Scientist: The target is a PadR family transcriptional regulator from Geodermatophilaceae. Its site is a mostly helical surface with adjoining strands and loops, rich in tyrosines and basic residues.

The target sequence: MDTTQLLKGVLDLAVLAVLDGADGYGYDVVRRLRAGGLEDVGDASVYGTLRRLYSAGHLTSYVVPSVEGPHRKYYGLNASGRAQLETSTKTWSGFADTMAALLAGQVAA

The starting minibinder, 68 residues long: SRKAEVLEALREKMEELREKAGGNDRFFKFYEEVLEQAEDIDDDDLDDFKEDMMFGFVDLYDEIAAEQ

Colleague: The structures and binding changes discussed here are computed predictions, not observations. The binder's second helix lies against target D43, A44 and Y47, while its third reaches target Y27, Y47, R51, R72 and K73. Each round is compared with the baseline, the best design so far.

Scientist: What does the binder substitution E36D do in the second helix?

Colleague: It ranks about level, so the baseline stays. Neither acid keeps steady contact with the target, which probably explains why length matters little here.

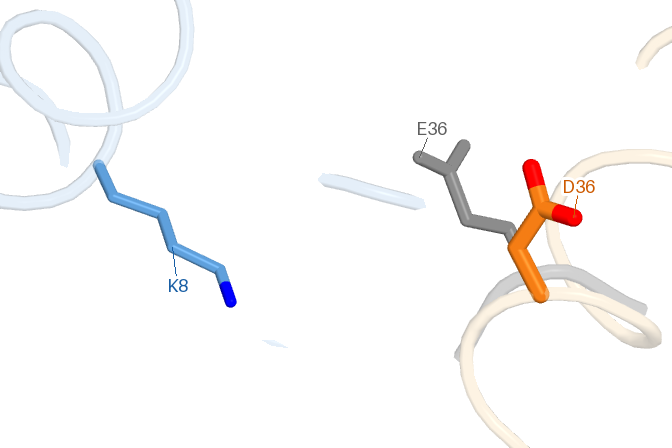
E36D near target K8, with the old side chain gray, the new one orange and target residues blue. Only one of the repeated predictions is pictured each time, with dashes for its possible hydrogen bonds; the description keeps to bonds found in a majority of the models.

Scientist: And D59A, in the third helix?

Colleague: Predicted binding is weaker. The aspartate sits against target Y25, Y27 and Y47, hydrogen-bonding to Y47 and forming a salt bridge with R72. The variant cannot be placed reliably, but alanine could supply neither polar bond.

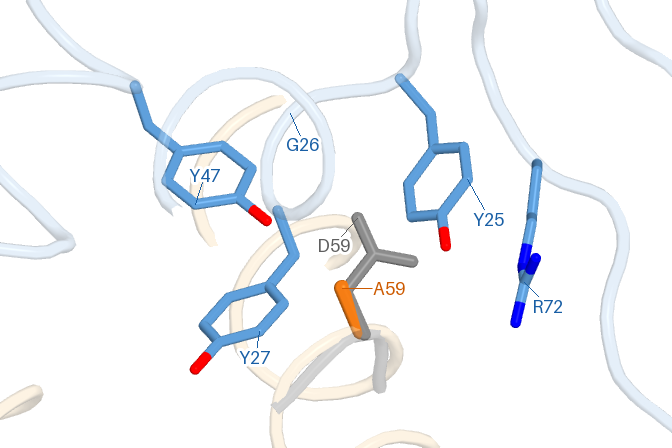
D59A with target Y25, Y27, Y47 and R72.

Scientist: What about D52E, also in the third helix?

Colleague: It ranks far higher and becomes the baseline. Aspartate offers only a salt bridge to target K73. Glutamate keeps that, rests against target Y47, R51 and Y75, and hydrogen-bonds to Y75. The extra methylene apparently provides reach while preserving the charge pairing. Binder R26 also loses an unfavorable proximity to target R34.

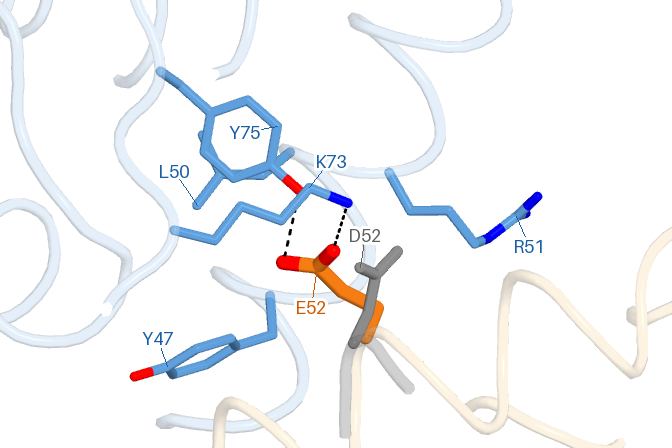
D52E among target Y47, R51, K73 and Y75.

Scientist: How does R26W/F30T/Q37H fare in the second helix?

Colleague: It comes out far behind in the prediction. In the baseline, binder R26 hydrogen-bonds to target Y27, binder F30 covers target D43, A44 and Y47, and binder Q37 meets target A44. The variant has no dependable placement, and the blame cannot be divided among its substitutions.

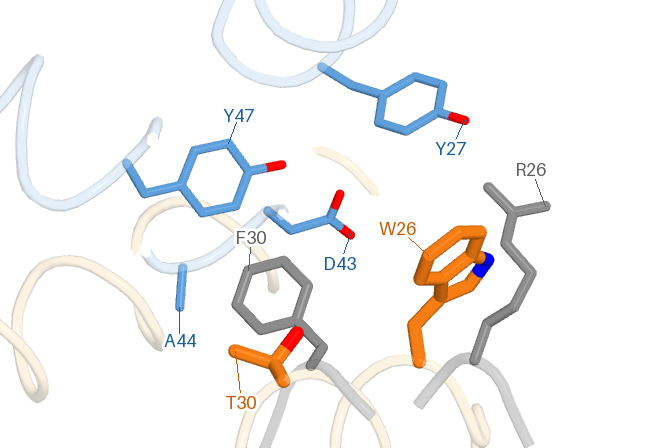
F30T and R26W with target Y27, D43, A44 and Y47.

Scientist: And E33Q/D48K/E63W, across both helices?

Colleague: Predicted binding is much weaker. The original acids all touch the target: E33 bonds to the backbone of target D43 and A44, D48 lies against target R51, and E63 pairs with target R31. The new arrangement is uncertain, but removing acids and adding lysine plausibly suits this basic surface poorly.

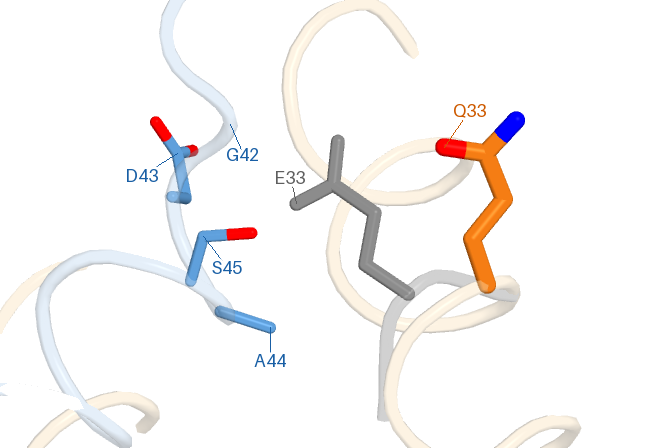
E33Q, overlaid on the earlier design's pose, with target G42, D43, A44 and S45.

Scientist: What happens with E33Y alone?

Colleague: The modelled interface deteriorates sharply. Tyrosine still meets target A44, but gives up target G42 and the backbone hydrogen bonds. Binder E52 also stops resting against target Y47 and Y75, so the bulky ring may disturb the wider fit.

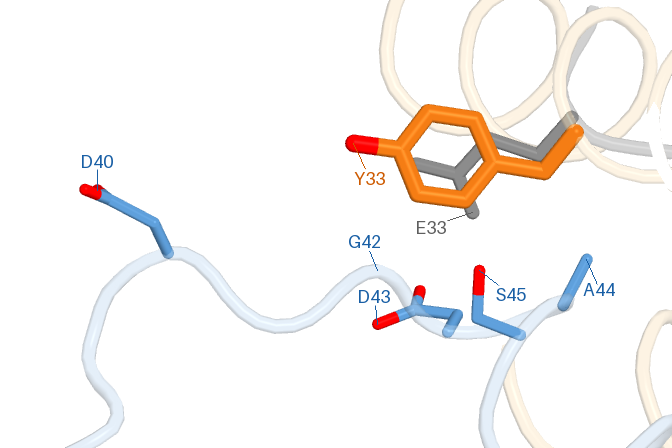
E33Y beside target G42, D43, A44 and S45.

Scientist: And Q37F, one turn along?

Colleague: It ranks far lower. Glutamine leans on target A44, whereas phenylalanine meets target S45 and G48, and binder E33 no longer nestles against A44. These small target residues bring the backbone close, perhaps too close for a rigid ring.

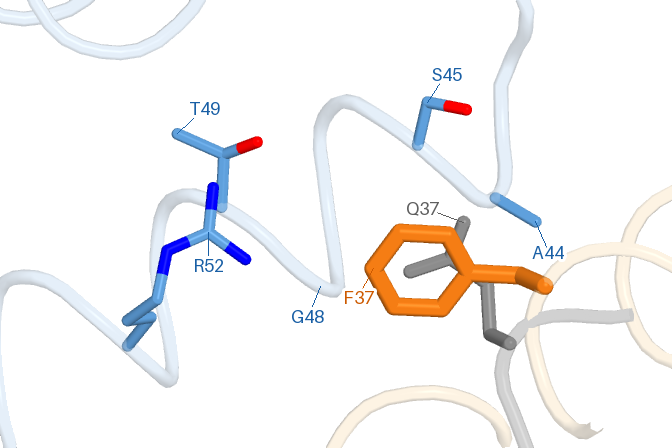
Q37F near target A44, S45 and G48.

Scientist: Back in the third helix, what does E52L do?

Colleague: It is expected to hurt considerably. Leucine retains contact with target Y47, R51 and Y75 and adds L50, but loses the K73 salt bridge and Y75 hydrogen bond. New bridges from binder D45 and E51 apparently cannot compensate. With the aspartate result, this suggests the position needs both reach and a carboxylate.

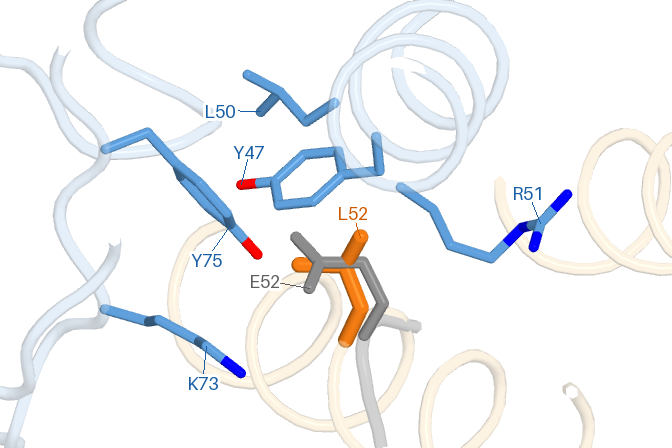
E52L among target Y47, L50, R51, K73 and Y75.

Scientist: How about E33D/D45N/E63D, spanning both helices?

Colleague: That comes out behind in the prediction. Binder D33 keeps the backbone bond to target D43 but loses the one to A44. Binder position 45 only grazes target R51 either way. Binder D63 leaves target Y27, keeps the R31 bridge, and gains bonds to Y25 and R72. Given these mixed changes, the contacts do not clearly explain the decline.

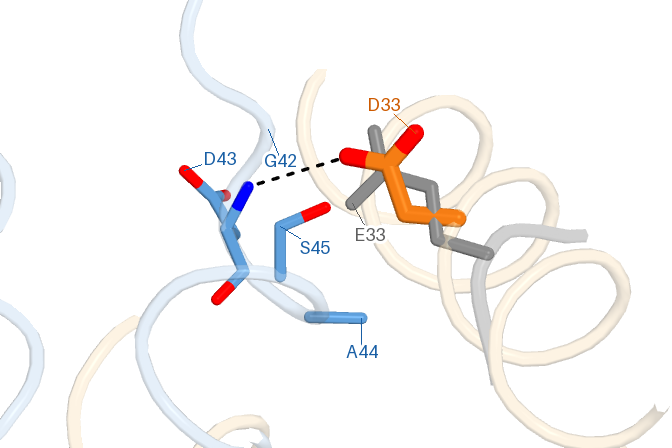
E33D with target G42, D43, A44 and S45.

Scientist: What comes of V34F, in the second helix?

Colleague: Predicted binding is far weaker. Valine scarcely reaches target A44, while phenylalanine presses against A44 and Y47. Meanwhile binder M53 loses target Y47, and binder E52 loses target R51. The ring seems to win its contacts by crowding its neighbors.

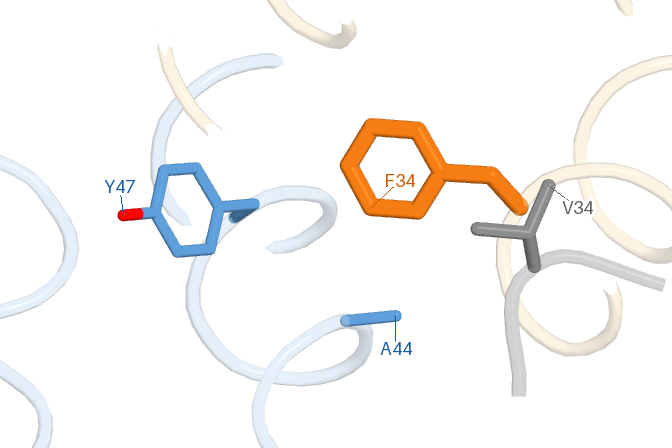
V34F beside target A44 and Y47.

Scientist: And E52W/D62M/E63F, along the third helix?

Colleague: It ranks much lower. These acids form salt bridges with target K73, R72 and R31, respectively, which hydrophobic replacements cannot make. Lost charge pairing is a reasonable explanation, though the variant's position on the target is unresolved.

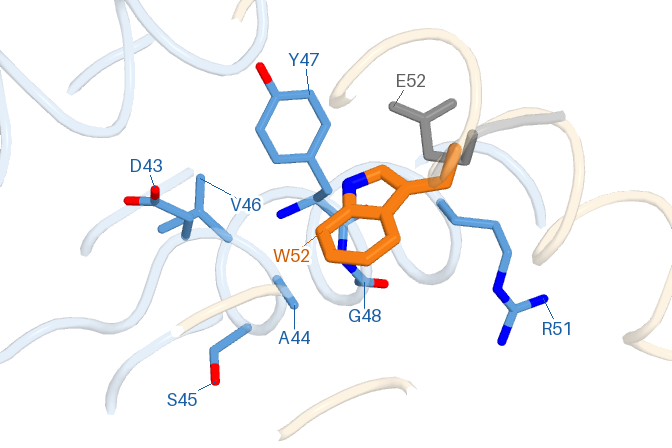
E52W, overlaid on the earlier design's pose, with target A44, Y47, G48 and R51.

Scientist: What does F55A do in that helix?

Colleague: The modelled interface deteriorates badly. Phenylalanine lies against target K73, whereas alanine merely brushes target Y47. A ring can cover the hydrocarbon part of a lysine, and a methyl group is probably too small for that job.

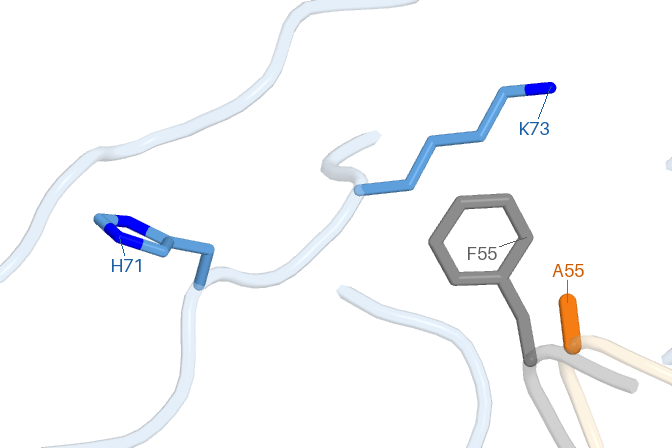
F55A with target H71 and K73.

Scientist: And D45E/M53W/F55Y, in the same helix?

Colleague: It comes out ahead in the prediction and becomes the baseline, retaining D52E. Binder position 45 trades a glancing contact with target R51 for a hydrogen bond to S55. Where methionine meets target A44 and Y47, tryptophan spans Y47, G48 and R51. Tyrosine keeps target K73 and adds V63, H71 and R72.

Broader aromatic coverage may be the reason, but no substitution is isolated. The second helix's contacts change too: binder R26 gains a bridge to target D43, while binder E33 loses its backbone bonds and meets target G48.

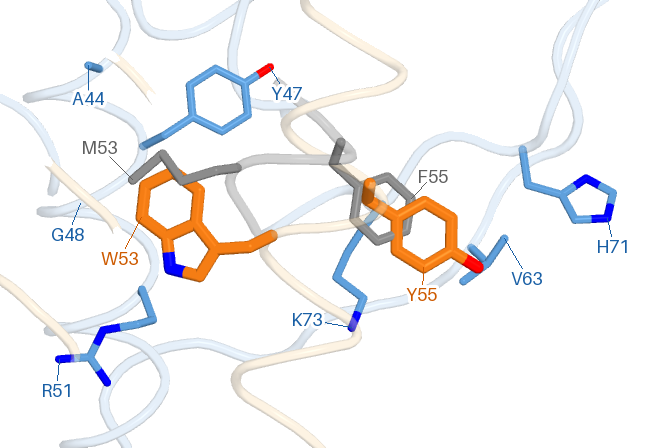
F55Y and M53W with target Y47, G48, R51, V63, H71 and K73.

Scientist: From that baseline, what about Q37L in the second helix?

Colleague: It is expected to hurt greatly. Glutamine now touches target G48 and R51 and hydrogen-bonds to R51. The leucine variant has no trustworthy placement. Since phenylalanine also fares poorly, this position seems to prefer a flexible, polar side chain.

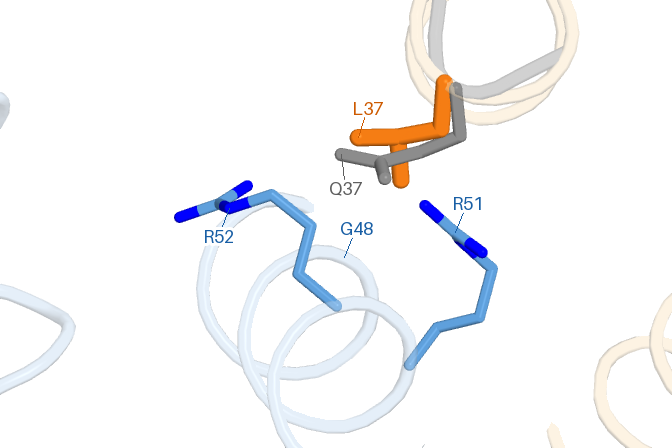
Q37L, overlaid on the earlier design's pose, with target G48, R51 and R52.

Scientist: How does E45D/Y55F/D59F fare in the third helix?

Colleague: It falls far behind in the prediction. The first two substitutions restore starting residues where the baseline reaches target S55 and the patch around H71. The third removes the carboxylate bonded to target Y47 and R72. That loss echoes D59A, but the new contacts are uncertain and the reversions may contribute.

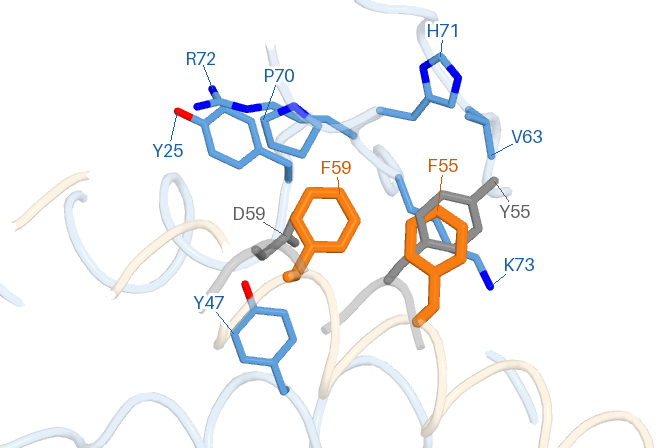
D59F and Y55F with target Y25, Y47, H71, R72 and K73.

Scientist: And K29Q, in the second helix?

Colleague: Predicted binding is essentially unchanged, and the baseline stays. Lysine skims target A44, and glutamine skims D43 and A44. Binder E52 picks up contact with target K73, but position 29 itself looks peripheral.

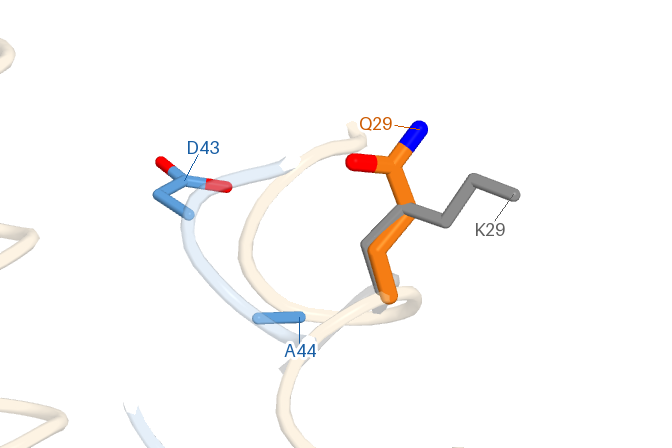
K29Q near target D43 and A44.

Scientist: What does E45H do in the third helix?

Colleague: It ranks about the same, so glutamate is kept. Histidine makes only faint contact with target S55 in place of the hydrogen bond, and binder R26 loses its bond to target Y27. Neither bond appears essential here.

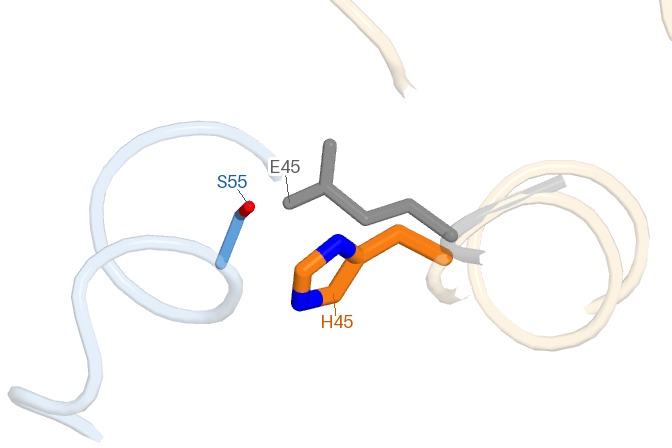
E45H beside target S55.

Scientist: How about F30V/F49L/V58T, across both helices?

Colleague: The modelled interface deteriorates markedly. Binder V30 keeps target D43 but loses A44 and Y47. Binder L49 hardly reaches target R51, which phenylalanine rests against, while binder T58 still meets target P70. Binder R26 also loses its bonds to target Y27 and D43. Removing the rings may leave the interface underfilled, though this round cannot separate their effects.

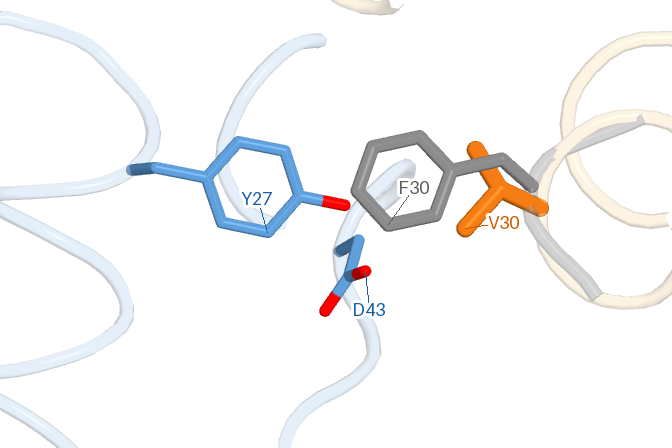
F30V with target Y27 and D43, the old binder overlaid on the new pose.

Scientist: And F30I alone?

Colleague: It ranks far lower. Like valine, isoleucine meets target D43 without reaching A44 or Y47, and binder E33 and Q37 both lose target G48. Hydrophobicity alone seems insufficient: the ring's reach probably matters, and beta-branched residues also suit helices less well.

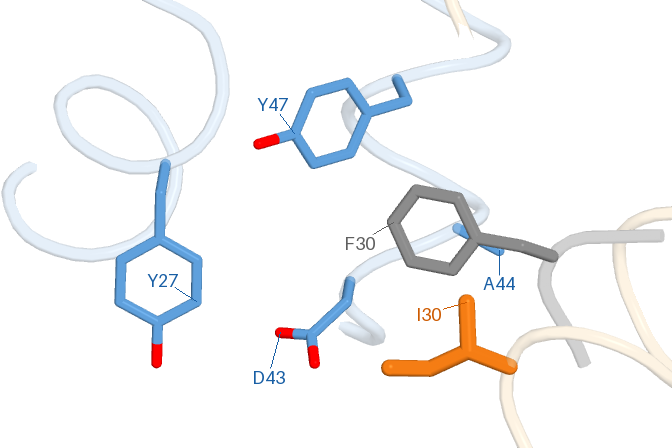
F30I with target Y27, D43, A44 and Y47.

Scientist: Which design is best overall?

Colleague: The one carrying D45E/D52E/M53W/F55Y. It ranks far higher than the start, and its interface is predicted with confidence.

Its sequence: SRKAEVLEALREKMEELREKAGGNDRFFKFYEEVLEQAEDIDDDELDDFKEEWMYGFVDLYDEIAAEQ

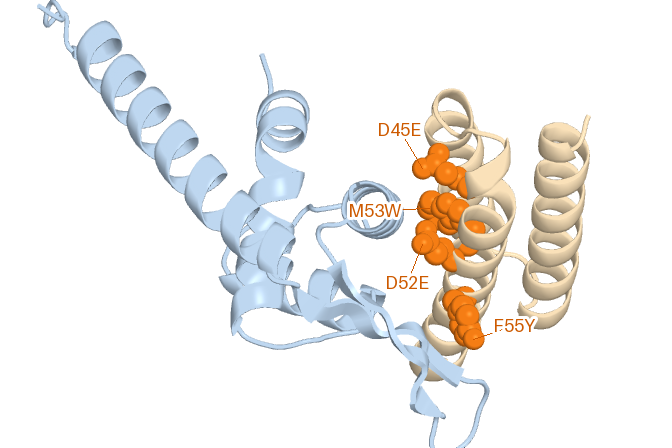
The final complex, with the target pale blue, the binder pale orange and side chains that differ from the start as orange spheres.

Scientist: So what does this target want from a binder?

Colleague: The predictions favor aromatic contacts surrounded by acids. Binder F30 and W53 cover the helix around target Y47, binder F49 meets target R51, and binder Y55 lies against the strands around target K73. Single substitutions support the rings at 30 and 55 most directly.

Among the acids, binder D59 bonds to target Y47 and R72, while binder E51, D62 and E63 pair with target K73, R72 and R31, respectively. Glutamate is favored at binder position 52, although in the final model it rests against target Y54, so its precise role is unsettled.

Facing target A44 and G48, the predictions favor flexible, polar E33 and Q37 on the binder, with a small V34 between them. Binder positions 29, 36 and 45 tolerate the substitutions tried singly. The changes to avoid are rings at binder positions 33, 34 or 37, leucine at 37, smaller side chains at 30 or 55, and hydrophobic replacements for the interface acids.